User: How does a small protein grip a helical surface where leucines and valines lie among charged side chains? It must cover the greasy parts without stranding a charge away from water. The target is transcription initiation factor IIB from Nitrososphaerota, possibly just one domain of it.

Target sequence: MNIKKGDLAACYRLLVKELDLKIPVVDSVQNVARIASKIGLSEKTKRHAIDILRRAEETKISAGKNPMALAATALYISCVIMGEGHTQRDFAEAANITEVTIRNRYKGLFALIKD

Starting binder: SEAEDQAMMAKGLTIMSDTLAKVRALKRAGKEEKIDASTYADAYEGLRIAEYMLVGDADELNPDNQ

Folding the sequences together gives this model.
């Protein structure tokens, strides 16, 4: 049993088409992917960050805040938890924001992490 | 782990393929009005799993980039 990512992607696109769904042009998955590719983060770190961002959306903590700042901060938190050894500066540079912005978002996003 | 990834991908693929088959069958039977809220909920569950698993390949989700 060897399910490939291409199988998921093909079915995803067909389902979106059959139901005529409107998928947002910019979303948390694309922001995470863009930042993480500049740093070279593991898949588990990227997935953990998406989980944080989804919780932030559900609790409306993300409302009115810069999506790139949220993505960079979620990735930083996830990177620390996964032990991958990158600095706040690495994420700030990759997202074209300041370390201050990451620090300002840190506590709110960290509170969303579940065991 | 590779086993956990395979299980999650299987779950997402199963949900999406079952939903797609249901939607296509309803359309073929002329019963599109039977595509209800639970069908959309199932669709979104499967789509979210796929987005989660494909984060490293996000361009594959966007048909406009193919």
């Amino acid at each position: 049993m060897n399910i490939k990512k291409g199988d998921l992607a093909a079915c995803y696109r067909l389902l979106v088409k059959e139901l005529d769904l409107k998928i947002p042009v910019v979303d948390s998955v694309q922001n995470v992917a863009r930042i993480a590719s500049k740093i070279g983060l593991s898949e588990k770190t990227k997935r953990h960050a998406i989980d944080i961002l989804r919780r932030a959306e559900e609790t409306k903590i993300s409302a009115g805040k810069n999506p790139m700042a949220l993505a960079a901060t979620a990735l930083y938190i996830s990177c620390v938890i996964m032990g991958e050894g990158h600095t706040q500066r690495d994420f700030a540079e990759a997202a074209n924001i300041t370390e201050v912005t990451i620090r300002n978002r840190y506590k709110g996003l960290f509170a969303l992490i579940k065991d | 782990s590779e086993a956990e990834d395979q299980a999650m991908m299987a779950k997402g693929l199963t949900i999406m393929s079952d939903t797609l088959a249901k939607v296509r069958a309803l359309k073929r039977a002329g019963k599109e009005e039977k595509i209800d809220a639970s069908t959309y909920a199932d669709a979104y569950e499967g789509l979210r799993i796929a987005e989660y698993m494909l984060v490293g390949d996000a361009d594959e989700l966007n048909p406009d980039n193919q």

Advisor: This 66-residue minibinder brings two helices and a trailing loop to the task, with nonpolar side chains against the target's hydrophobic surface and charged ones around it. The structures and binding effects, however plausible, all come from computation and none from measurement.

User: The first candidate pairs Arg48Asn, in the binder's second helix, with Val55Ala, in its loop. How does it fare?

Advisor: It ranks worse than the start, which remains the current lead. Val55 nestles among target Val29, Lys46, Arg47 and Ile50, whereas alanine reaches only Ile50. Asn48 gives up arginine's backbone hydrogen bond with target Arg54, and binder Asp57 loses its salt bridge to target Lys5. Either substitution could be responsible.

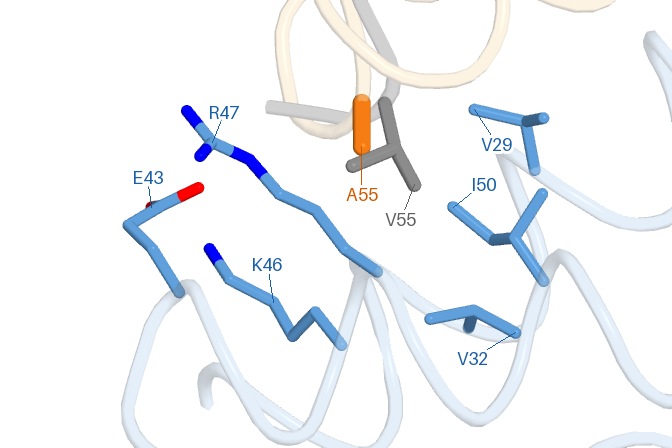
Val55Ala near target Val29, Lys46, Arg47 and Ile50, with the old side chain in gray, the new one in orange and target residues in blue. Throughout, dashed lines are the polar contacts of just the one model drawn; a bond that most other predictions lack is treated as absent in the text.

User: What about Met53Trp, in the second helix?

Advisor: Predicted binding is weaker. Both side chains touch target Leu8, and the tryptophan version adds a backbone hydrogen bond with target Lys5, so the contacts don't explain the decline. A rigid, bulky ring may fit less comfortably than flexible methionine.

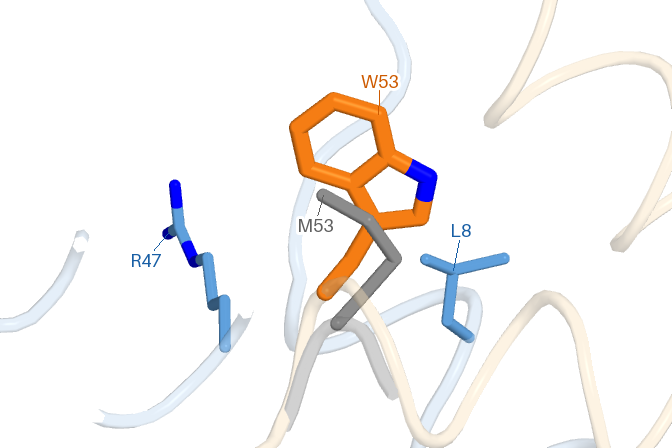
Met53Trp with target Leu8 and Arg47.

User: And next door, Tyr52Gln?

Advisor: The ranking is about the same, so the substitution is left behind. Glutamine stays against target Arg47 and adds hydrogen bonds involving that residue and target Asp51. Binder Arg48 meanwhile trades its backbone hydrogen bond with target Arg54 for a salt bridge to target Asp51. The polar network shifts without a net gain.

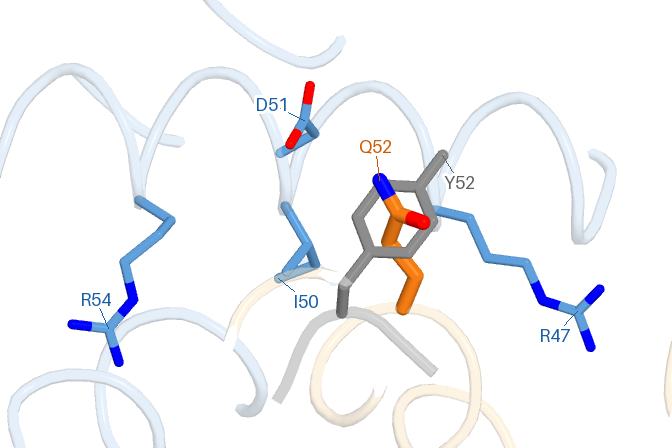
Tyr52Gln among target Arg47, Ile50, Asp51 and Arg54.

User: What does Glu60Leu do in the loop?

Advisor: It leaves predicted binding essentially unchanged, and the current lead stands. The salt bridge to target Arg13 goes, but the backbone hydrogen bond with it survives and leucine meets target Ala9. The new nonpolar contact may offset the lost ion pair.

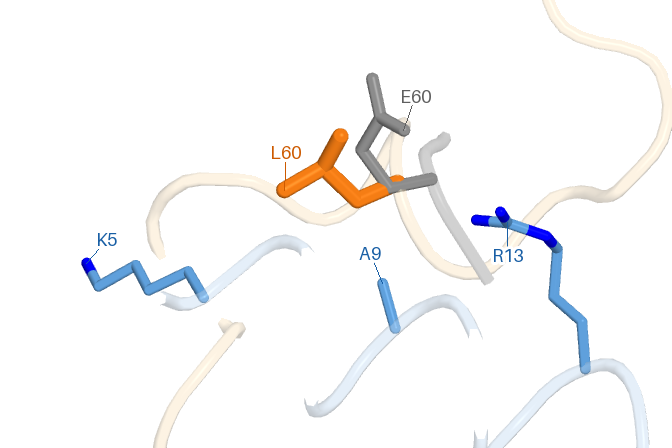
Glu60Leu beside target Lys5, Ala9 and Arg13.

User: How about Met16Glu, in the first helix?

Advisor: This is predicted to destabilize the complex severely. Met16 lies among target Leu8, Cys11, Tyr12 and Leu15, and with glutamate the binder cannot be placed reliably at all. The likely reason is the cost of pulling a carboxylate out of water into a hydrophobic patch with no countercharge.

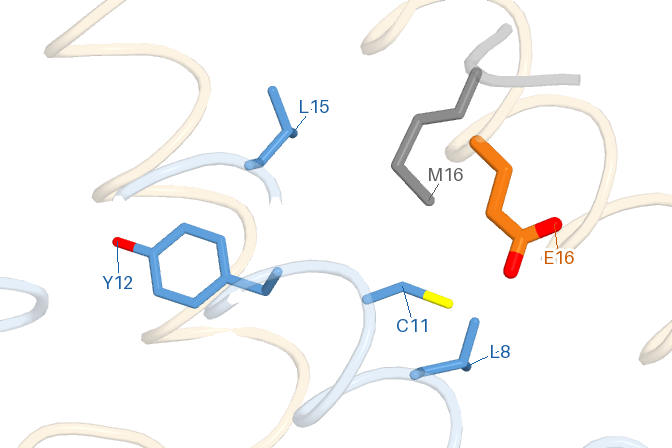
Met16Glu with target Leu8, Cys11, Tyr12 and Leu15.

User: And Leu47Val, in the second helix?

Advisor: The modelled interface holds level, so leucine stays. It touches target Tyr12, Leu15 and Val16, while valine keeps Tyr12 and exchanges the others for target Ile23. Binder Tyr44 also gains a hydrogen bond to the backbone of target Lys22. Small adjustments appear to accommodate the shorter hydrophobic side chain.

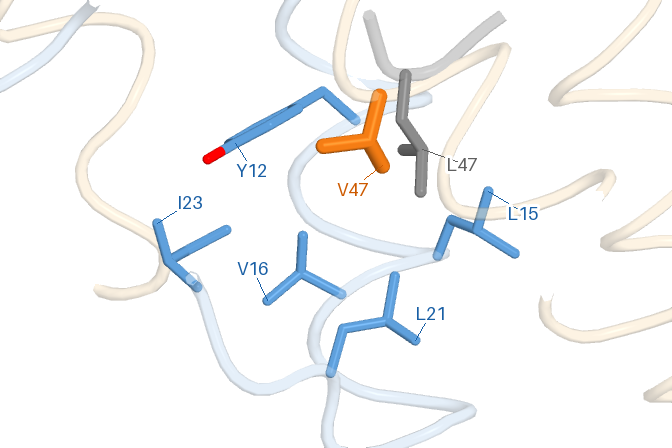
Leu47Val near target Tyr12, Leu15, Val16, Leu21 and Ile23.

User: What happens with Tyr52Phe?

Advisor: It ranks alongside the current lead without replacing it. Either ring rests against target Arg47, suggesting that the tyrosine hydroxyl contributes little in this design.

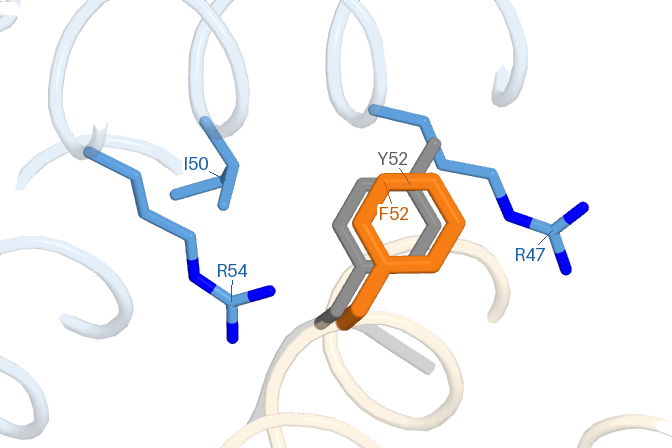
Tyr52Phe with target Arg47, Ile50 and Arg54.

User: And Ala10Met, in the first helix?

Advisor: Predicted binding hardly moves, and alanine is retained. It only grazes target Ile3, which methionine reaches properly. That residue sits in a loop near the start of the target's chain, perhaps too peripheral for extra contact to matter.

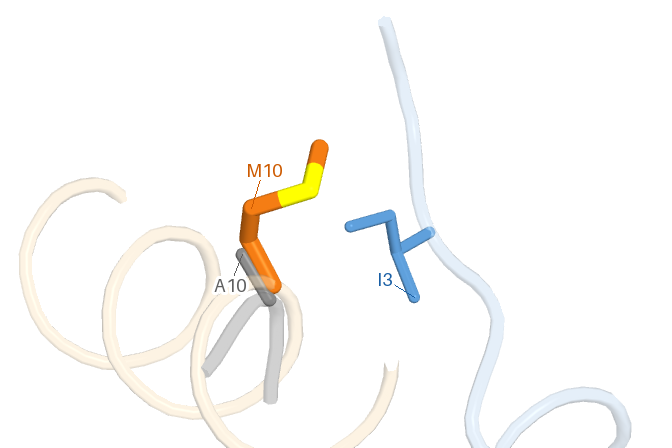
Ala10Met beside target Ile3.

User: What if Leu20Tyr, in the first helix, is combined with Glu60Leu?

Advisor: The modelled interface improves, and both substitutions enter the current lead. Tyr20 meets target Leu14, Leu15 and Glu18, as leucine does, and binder Lys27 settles closer against that glutamate. Leu60 again exchanges the salt bridge to target Arg13 for contact with target Ala9. Since Glu60Leu alone is neutral, tyrosine is the likelier source, perhaps because its broad ring and hydroxyl suit a boundary between greasy and charged surface. The pair could also act together.

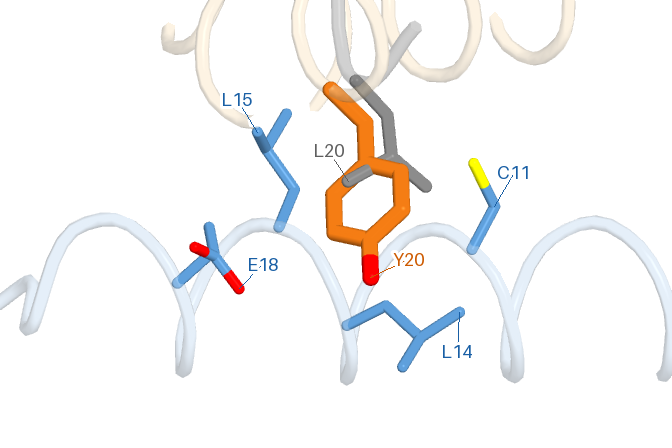
Leu20Tyr among target Cys11, Leu14, Leu15 and Glu18.

User: From there, how does Tyr20Leu fare with Asp42Asn, in the second helix?

Advisor: The candidate ranks worse and is set aside. Leucine keeps the same target neighbours, but binder Lys27 no longer lies snugly against target Glu18. Position 42 has no lasting contact with the target in either form. This again points to tyrosine, although removing a charge at 42 could matter indirectly.

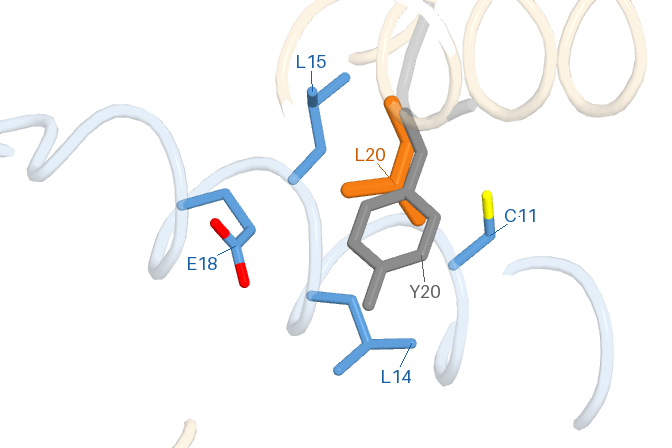
Tyr20Leu with target Cys11, Leu14, Leu15 and Glu18.

User: What about Ala58Ile, in the loop?

Advisor: Predicted binding is stronger, making this the current lead. Ala58 has a backbone hydrogen bond with target Gln30, whereas isoleucine leans on target Ala33. Binder Val55 now reaches that alanine too, and binder Tyr52 gains contact with target Ile50 and a hydrogen bond to target Asp51. The larger side chain seems to seat the loop better, even though binder Leu60 slips off target Ala9.

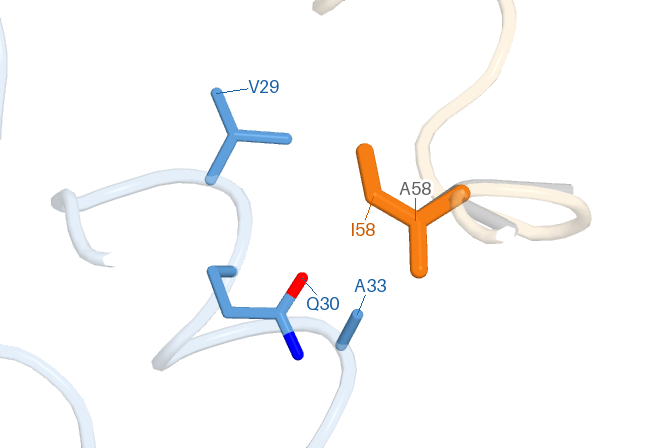
Ala58Ile near target Val29, Gln30 and Ala33.

User: And Asp5Glu, early in the first helix?

Advisor: There is no appreciable change in rank, so aspartate stays. Both acids form a salt bridge with target Arg47, whose long, flexible side chain can presumably meet either.

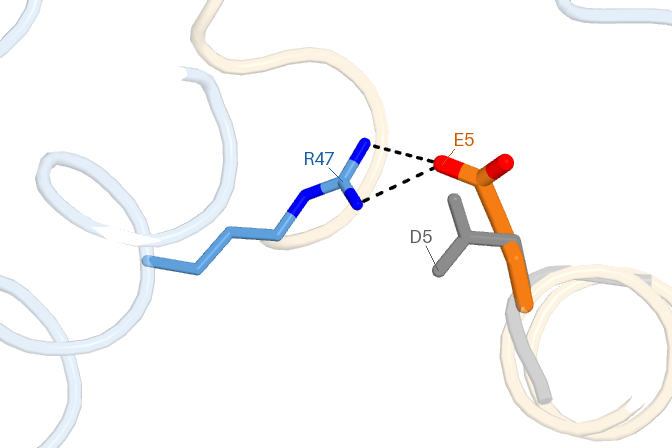
Asp5Glu with target Arg47.

User: How do Tyr44Ala and Ala50Asn do together, both in the second helix?

Advisor: The modelled interface deteriorates sharply. Tyr44 covers target Leu21, which alanine cannot reach. Ala50 sits against target Leu8 and Tyr12, while asparagine keeps only Leu8 and brings a polar amide to hydrophobic surface. Binder Val55 also loses target Ala33. Both substitutions are plausible causes, and this candidate cannot separate them.

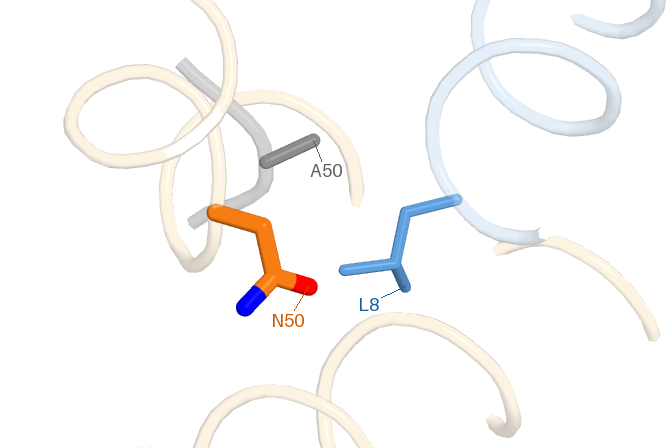
Ala50Asn beside target Leu8, with the old binder overlaid on the new pose.

User: What does Leu61Met do in the loop?

Advisor: It is predicted to destabilize the complex. Leu61 spans target Ala9 and Tyr12, but methionine holds only the tyrosine, and binder Val55 again leaves target Ala33. With both side chains hydrophobic, leucine's branched shape is probably what matters.

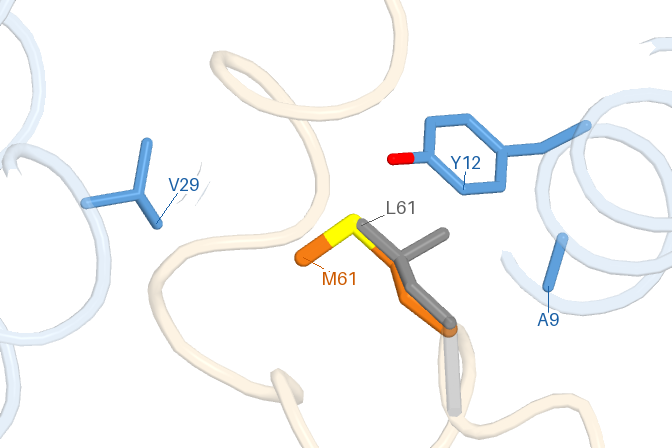
Leu61Met with target Ala9, Tyr12 and Val29.

User: And Arg48Glu with Glu51Val, in the second helix?

Advisor: Together they rank worse than the current lead. Glu48 removes a like-charge pairing with target Arg54, yet scarcely reaches it and forfeits the backbone hydrogen bond, along with the salt bridge to target Glu57. Val51 touches target Tyr12, Val26 and Val29, but lacks glutamate's hydrogen bond to Tyr12 and salt bridge to Arg54. The binder's loop also comes away from target Ala33. Relieving repulsion apparently doesn't repay these losses, though neither substitution can be singled out.

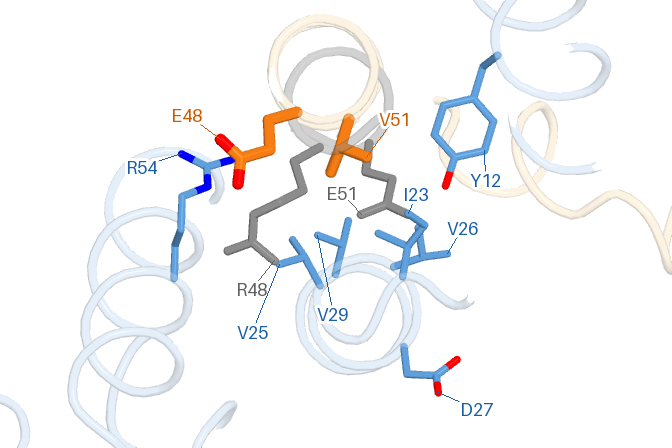
Glu51Val and Arg48Glu near target Tyr12, Val26, Asp27, Val29 and Arg54.

User: What about Tyr52Lys?

Advisor: This is predicted to stabilize the complex, and it becomes the current lead. Lysine's hydrocarbon stem preserves contact with target Arg47 and Ile50, while its amine forms a salt bridge with target Asp51 in place of tyrosine's hydrogen bond. Glutamine and phenylalanine make no difference in the starting design, so the positive charge is the likely advantage.

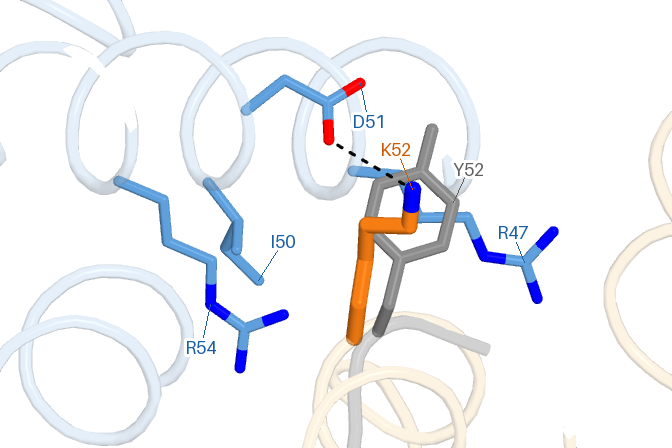
Tyr52Lys among target Arg47, Ile50, Asp51 and Arg54.

User: Which design comes out best overall?

Advisor: That one, carrying Leu20Tyr, Tyr52Lys, Ala58Ile and Glu60Leu. It ranks far better than the start, and its interface is predicted with confidence.

Final binder: SEAEDQAMMAKGLTIMSDTYAKVRALKRAGKEEKIDASTYADAYEGLRIAEKMLVGDIDLLNPDNQ

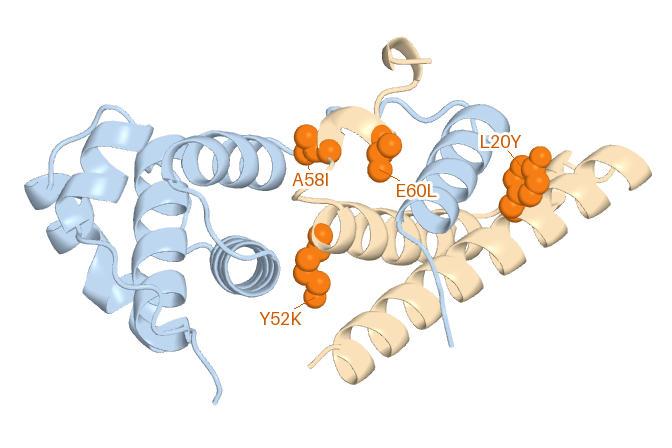
The whole final complex, with the target in pale blue, the binder in pale orange and side chains that differ from the start as orange spheres.

User: So what does this target want from a binder?

Advisor: The predictions favor a hydrophobic centre over target Leu8, Cys11, Tyr12 and Leu15, supplied by binder Met16 with Leu13, Met53 and Leu47, where valine also serves. Toward the edge they favor binder Tyr20, beside target Leu14 and Glu18. In the binder's loop, branched side chains do well: Val55 and Ile58 against target Ala33, and Leu61 across target Ala9 and Tyr12.

Around that centre, the best model matches charges. Binder Lys52 pairs with target Asp51, binder Glu51 with target Arg54, binder Arg24 and Lys27 with target Glu18, and either acid at binder position 5 with target Arg47. Binder positions 10 and 60 tolerate the alternatives tried.

Above all, the predictions argue against an acid at binder position 16, and they also disfavor tryptophan at 53 and methionine at 61. Binder Tyr44, Arg48, Ala50, Glu51 and Val55 look worth preserving, though that evidence comes only from paired substitutions.